Designing a minibinder for a DUF1844 protein

A methionine on one helix lies at the heart of this site on the target, a DUF1844 domain-containing protein from the PVC group. All structures and outcomes here are computed rather than measured, and real binding may differ.

Target sequence: MPEASFSFFVTTLAMQATIALGDVPEPQTNKSQENLPQAKFIVDTLGMLQEKTKGNLTQEEAALIEGVLYELRMSYVQKTGGKK

Starting binder, 83 residues: DEEEEEEEEEAEIILIIAIKIFLLFTYPGSKEVIDEIDELVDQDPENREIFEELYDLLQNDPSAFFRVVMREIRKYKRLKKKQ

Computed backbone of the complex, before any changes:
């Protein structure tokens, strides 16, 4: 059983975002799992957490949430038809 | 080309298992999630090894777990997009 930690919590939110973005395989190949408004909400929540915790994270924790936000924002832009 | 297709199929399986592990932690005791995991590990012995590795990874190093997931998502997306 994992310890309650910032890294575990951020990872669980990140996993929820990948599901909402439709970035993971669907067991039912006939259905879309995209919920872009929900994905945006989760990404914005992670951004808020990064801001609220600024200056209070270990290097590893800061790198994790920074990397998570980068990857999830990039996917979101691609899904919404990010402009050229 | 055949090696890339094998990596994509492996990426798909890894992602399916990673999602089941995430759901197992989110809904502990869910019969549906447990049954789905049991089906996957019964189908192929390699699925059990993947499950155990990813399960341990999420418990011991969540940031590494997410890095693995993102790497596999990239493989999965590239090949699905390119045919």
């Amino acid at each position: 059983m994992p310890e309650a930690s910032f890294s575990f919590f951020v990872t669980t939110l990140a996993m929820q975002a990948t599901i909402a973005l439709g970035d993971v395989p669907e067991p039912q190949t006939n259905k879309s799992q995209e919920n872009l408004p929900q994905a945006k909400f989760i990404v914005d929540t992670l951004g808020m957490l990064q801001e609220k915790t600024k200056g209070n994270l270990t290097q590893e924790e800061a790198a994790l949430i920074e990397g998570v936000l980068y990857e999830l924002r990039m996917s979101y832009v691609q899904k919404t038809g990010g402009k050229k | 080309d055949e090696e890339e297709e094998e990596e994509e199929e492996e990426a798909e399986i890894i992602l399916i298992i990673a999602i089941k592990i995430f759901l197992l932690f989110t809904y502990p005791g869910s019969k549906e999630v447990i049954d789905e995991i049991d089906e996957l590990v019964d189908q192929d012995p390699e699925n059990r090894e993947i499950f155990e590795e990813l399960y341990d990874l999420l418990q011991n190093d969540p940031s590494a777990f997410f890095r693995v997931v993102m790497r596999e998502i990239r493989k999965y997306k590239r090949l699905k997009k390119k045919q």

That methionine is target M15, which the binder meets with its first and fourth helices. Each trial mutates the template, meaning the best binder so far.

Problem: Binder F22 rests on target T12, M15, Q16 and I19, and binder I73 on target T18, D23 and V24. Is the F22->H, I73->N variant expected to keep, gain or lose binding?

Solution: It is likely to lose a great deal, so the template stays. H22 gives up target I19, and N73 only grazes target D23. Polar side chains probably suit these largely nonpolar patches poorly.

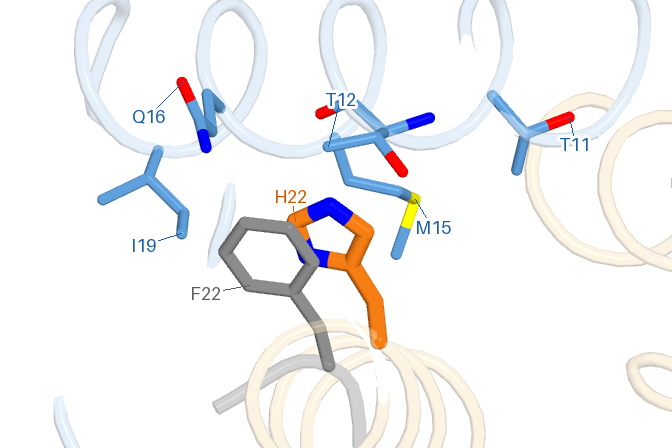
F22->H by target M15, Q16 and I19, with the old side chain gray, the new orange and target residues blue. Dashes in these pictures mark polar contacts in a single prediction; the text counts only contacts that most of the models share.

Problem: Binder R74 and K77 form salt bridges with target E71 and D23, respectively. Are R74->S and K77->Y a help, a hindrance or neither?

Solution: A large predicted hindrance, and both are dropped. Neither new residue holds a contact, suggesting that these target acids need positive partners.

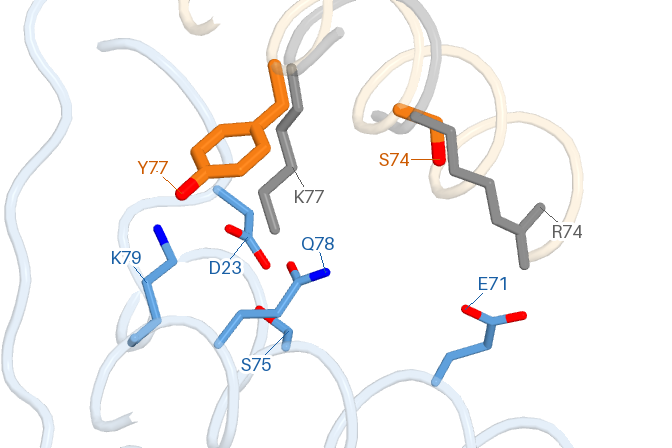
R74->S and K77->Y near target E71 and D23.

Problem: Binder L58 touches target F8, while binder K77 lies against target D23 and pairs with its charge. Do L58->A and K77->R favour binding or disfavour it?

Solution: They strongly disfavour it in the prediction and are discarded. R77 keeps the salt bridge without the packing, and A58 merely brushes target P2 and F8. Looser packing at either position could be responsible.

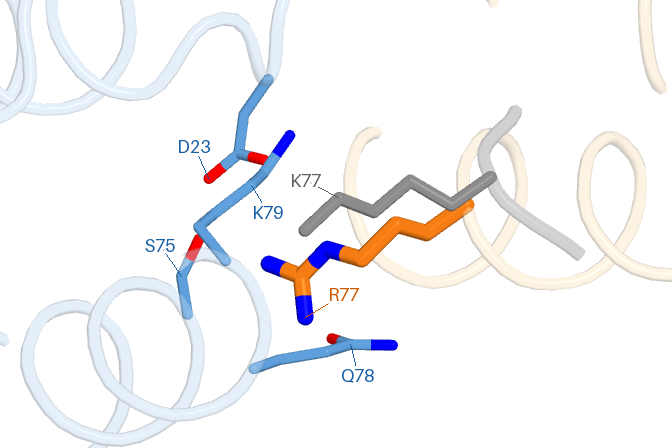
K77->R beside target D23, S75, Q78 and K79.

Problem: Binder I19 touches target I19 and V24, and binder F25 and Y76 touch target P2 and P25, respectively. Binder P62 sits on target S7, F8 and T11, with a backbone hydrogen bond to the last. Is the I19->E, F25->W, P62->E, Y76->H variant predicted to bind more strongly?

Solution: No, it appears to bind far more weakly, and the template stands. E19 adds target P27 and W25 adds target F8, but H76 disengages and E62 loses the snug fit and hydrogen bond. Placing charges against nonpolar surfaces may outweigh the gains.

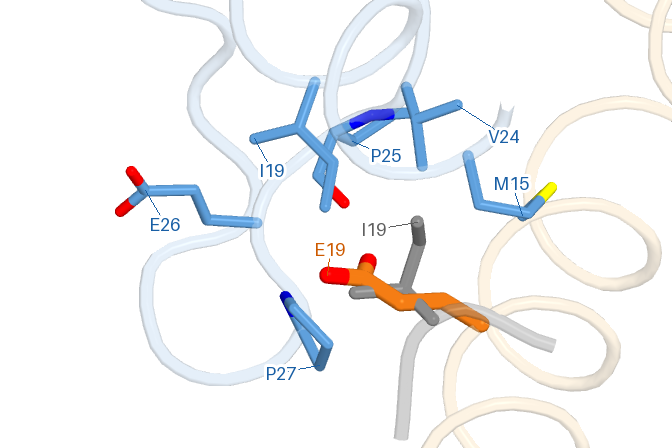
Binder I19->E near target I19, V24 and P27.

Problem: Binder L58 leans on target F8, and binder S63 on target L64. What do L58->M and S63->A do to the strength of the complex?

Solution: They are predicted to strengthen it, and both enter the template. M58 reaches target T11 as well as F8, A63 keeps target L64, and binder F66 picks up target M15. Methionine's reach or alanine's nonpolar match with leucine may explain the gain.

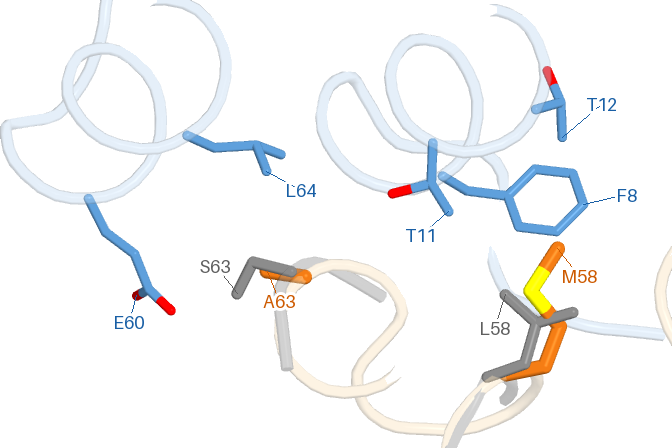
L58->M and S63->A with target F8, T11 and L64.

Problem: Binder I16 and F65 cover target P25 and M15, respectively, while binder L23 and E32 skim target P27 and Q28. How is binding affected by I16->E, L23->M, E32->K and F65->A?

Solution: Very negatively, as modelled, so none is kept. E16, M23 and A65 make no lasting contact, K32 stays marginal, and the binder's hold on target I19 and P25 loosens elsewhere. Lost hydrophobic packing is the likely cost.

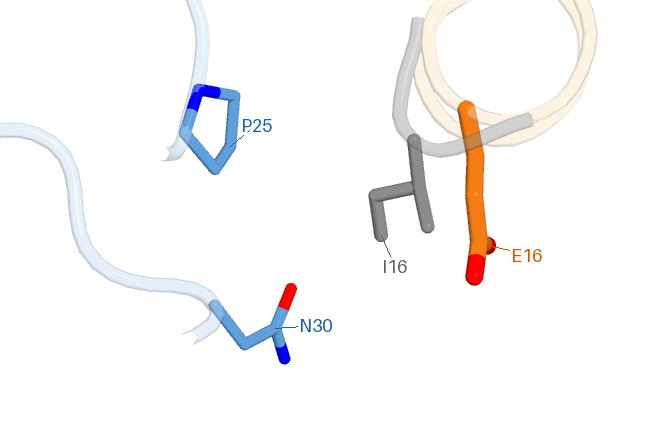
I16->E near target P25 and N30.

Problem: Binder I19 now touches target I19, V24 and P27, and binder F66 touches target A14, M15, T18 and V68. Should we expect I19->A with F66->W to keep, gain or lose binding?

Solution: A gain is expected, and this becomes the template. W66 trades target M15 for L64, and A19 retains only target P27. Binder K20 now meets target P27 and hydrogen bonds to N30, though binder L15 and Y76 leave target P25. The larger ring may fill the space between target helices better, or alanine may let the target loop settle closer.

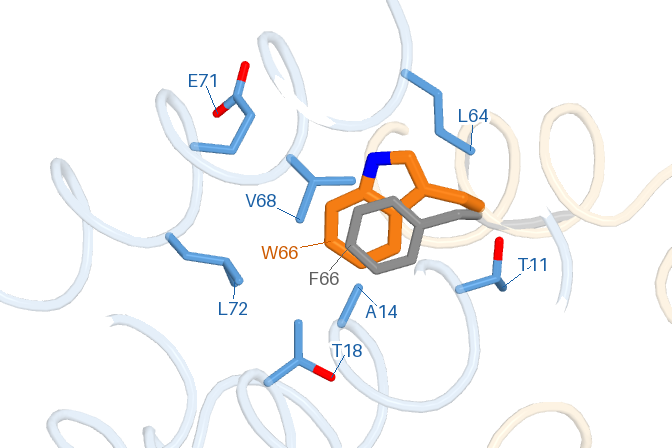
F66->W among target A14, T18, L64 and V68.

Problem: Binder V69 contacts target M15, and binder M70 contacts target E71. What is the verdict on V69->P with M70->W: help, hindrance or neither?

Solution: A major hindrance to predicted binding, so neither stays. P69 still touches target M15, and W70 spreads over target T18, E71, L72 and S75, but binder P62, I73 and K77 each lose some packing. Proline may distort the fourth helix, or tryptophan may crowd its neighbours.

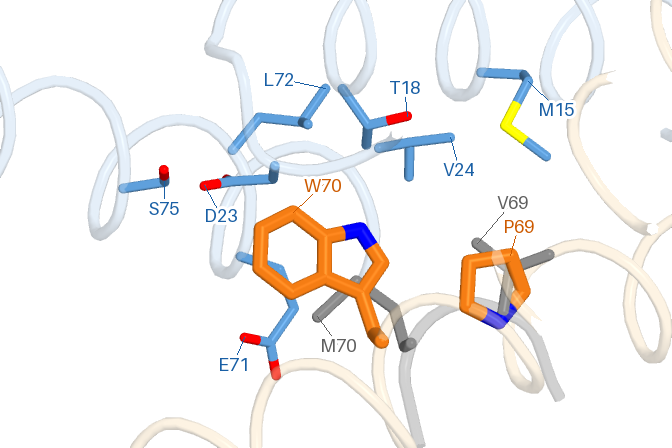
V69->P and M70->W facing target M15, T18 and E71.

Problem: Binder F22 lies on target T12, M15, Q16 and I19, and binder I34 has no steady partner. Binder E36 grazes target P27 and Q28, and binder Q59 hydrogen bonds to the backbone of target M1. Do F22->V, I34->D, E36->L and Q59->M favour binding or disfavour it?

Solution: They are predicted to favour it, and all join the template. V22 keeps just target M15, L36 settles on target Q28, M59 lies against target M1 and P2, and D34 remains unengaged. New nonpolar contacts at the edges may help, although no single mutation can be credited.

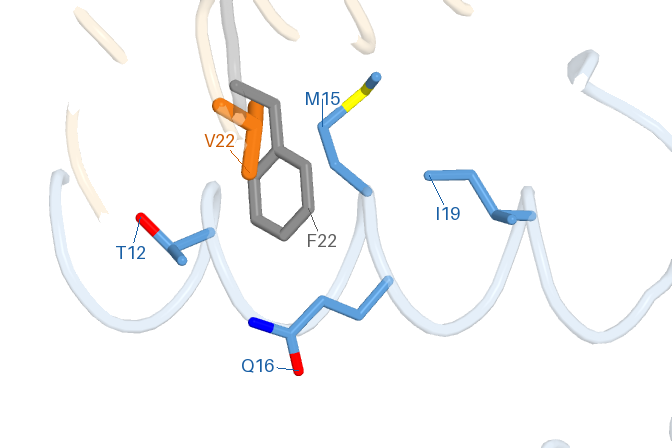
F22->V opposite target T12, M15, Q16 and I19.

Problem: Binder E5 and E6 make no regular contact with the target. Is the E5->K, E6->K variant predicted to bind more strongly?

Solution: No, it appears comparable, and the template is unchanged. The lysines find no partner either, so charge here probably matters little.

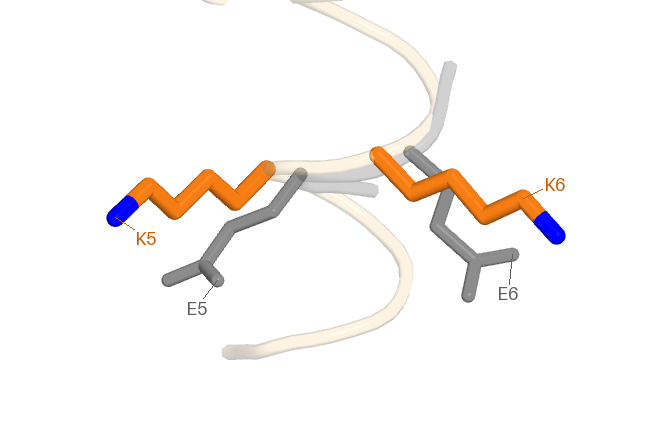
E5->K and E6->K, with no target residue close enough to show.

Problem: Binder L23 touches target P27, and binder I73 spans target T18, D23 and V24. What do L23->Q and I73->V do to the complex?

Solution: They weaken it in the prediction and are set aside. Q23 still touches target P27, while V73 keeps only target D23. Either glutamine's polarity or valine's shorter reach could contribute.

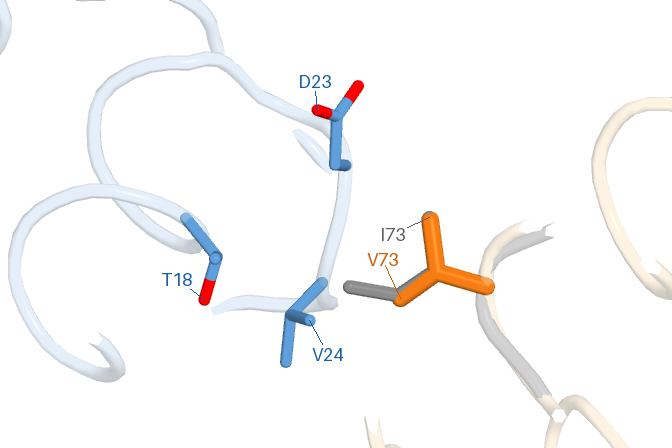
I73->V beside target T18, D23 and V24.

Problem: Binder K20 lies on target P27 and hydrogen bonds to its backbone and to target N30. Binder E12 skims target P25, and binder L36 and M70 touch target Q28 and E71, respectively. How is binding affected by E12->V, K20->E, L36->E and M70->I?

Solution: Negatively, by prediction, so the template holds. V12 rests on target P25, E36 hydrogen bonds to target Q28, and I70 keeps target E71. However, E20 loses lysine's hydrogen bonds and binder F65 leaves target M15, which plausibly costs more.

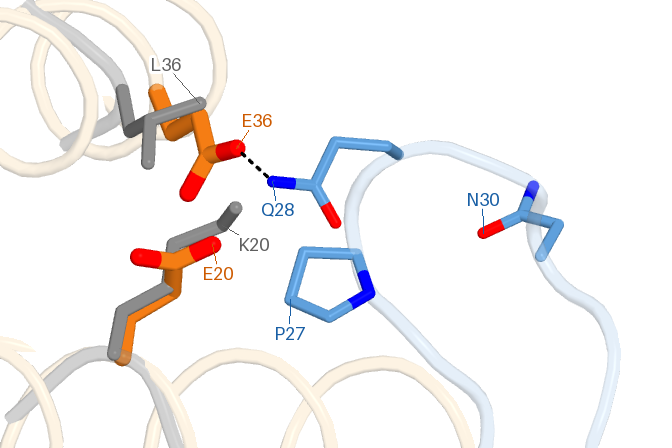
K20->E and L36->E by target P27, Q28 and N30.

Problem: Binder K20 bonds to target P27 and N30, and binder I73 covers target T18, D23 and V24. Is K20->L with I73->V expected to keep, gain or lose binding?

Solution: It is likely to lose binding and is not adopted. L20 touches target P27, but its side chain cannot hydrogen bond, a possible cause. V73 again retains only target D23.

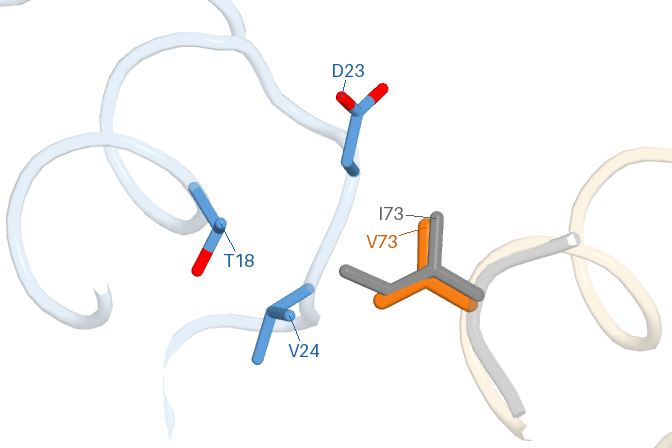
I73->V with target T18, D23 and V24.

Problem: Binder E12 hardly reaches target P25, while binder I73 meets target T18, D23 and V24. Would E12->K with I73->V help, hinder or do neither?

Solution: Neither, really, in the prediction, and the template remains. K12 brushes target P25 and N30, and V73 sheds the same contacts as before. Unless K12 compensates, valine seems tolerated, which points to L23->Q and K20->L in the earlier losses.

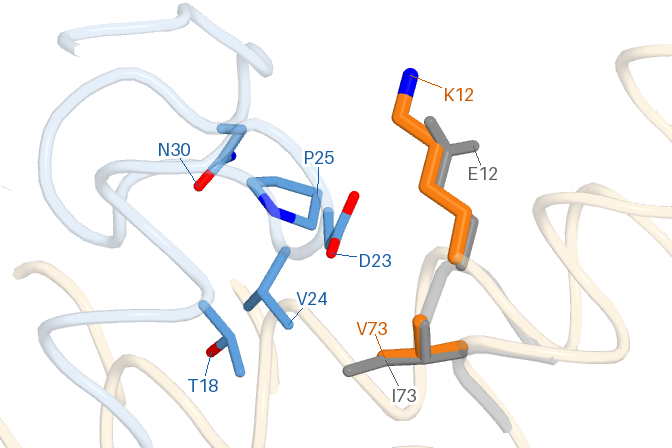
E12->K and I73->V near target T18, D23, V24, P25 and N30.

Problem: Binder K20 hydrogen bonds to target P27 and N30, and binder L36 rests on target Q28. Do K20->Q and L36->I favour binding or disfavour it?

Solution: They are expected to disfavour it and are left out. Q20 preserves the bond to target P27 but not N30, and I36 slips off target Q28. Every replacement of binder K20 loses the bond to target N30, suggesting that it matters, though none is tested alone.

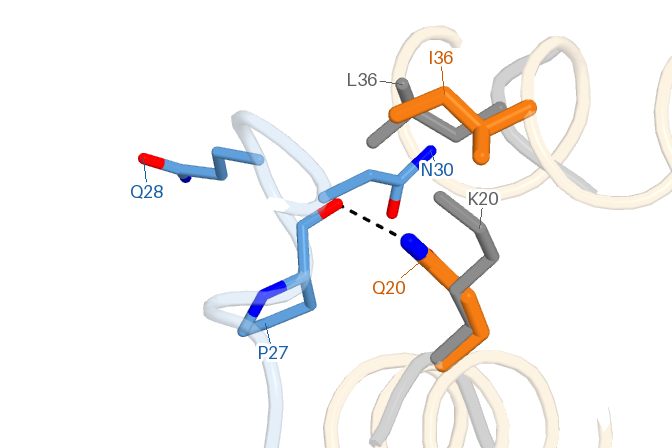
K20->Q and L36->I beside target P27, Q28 and N30.

Problem: Binder V22 touches target M15, and binder L36 touches target Q28. Binder M58 covers target F8 and T11, and binder I73 covers target T18, D23 and V24. Is the V22->Q, L36->Y, M58->L, I73->H variant predicted to bind more strongly?

Solution: No, it appears much weaker and is rejected. Q22 hydrogen bonds to target T11 and T12, and H73 to the backbone of target D23. Yet Y36 disengages, L58 loses target T11, and binder K20 and P62 lose their hydrogen bonds. The new polar contacts seem a poor exchange for the existing fit.

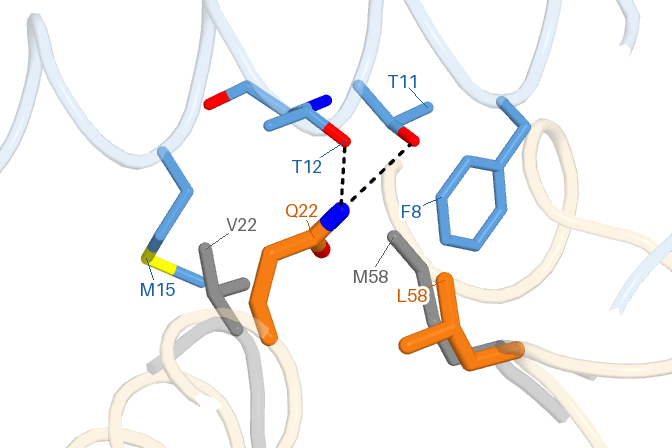
V22->Q and M58->L against target F8, T11, T12 and M15.

The best design is the template from the ninth trial, which has a confidently modelled interface and is predicted to bind far better than the start. It carries I19->A, F22->V, I34->D, E36->L, L58->M, Q59->M, S63->A and F66->W.

Final binder: DEEEEEEEEEAEIILIIAAKIVLLFTYPGSKEVDDLIDELVDQDPENREIFEELYDLMMNDPAAFWRVVMREIRKYKRLKKKQ

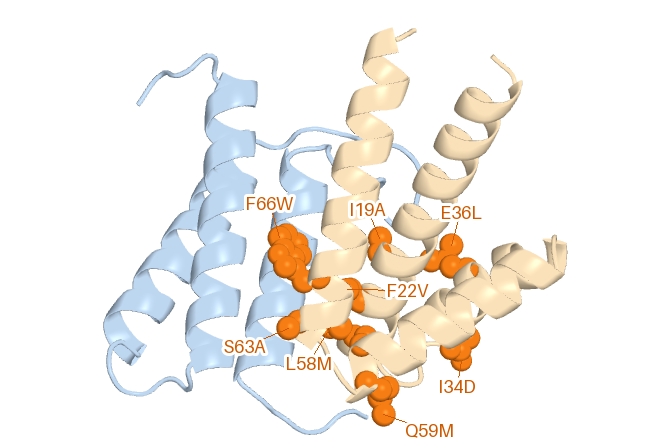
The final complex, with the target pale blue, the binder pale orange and side chains that differ from the start as orange spheres.

The predictions favour a nonpolar centre, though each position's role is inferred from grouped mutations. Binder V22, F65 and V69 cover target M15, and binder W66 fits among target A14, T18, L64, V68 and L72. Binder M58 and P62 hold target F8 and T11, with a small A63 alongside. At the edges, hydrophobic side chains suit binder positions 16, 23, 36 and 59, and isoleucine or perhaps valine suits 73.

The favoured polar contacts come from positive side chains: binder K20 hydrogen bonding to target P27 and N30, and binder R74 and K77 pairing with target E71 and D23. The predictions argue against removing these, and against polar residues at binder 22 and 73, acids at 16, 19 and 62, alanine at 58 and 65, and proline in the middle of the fourth helix.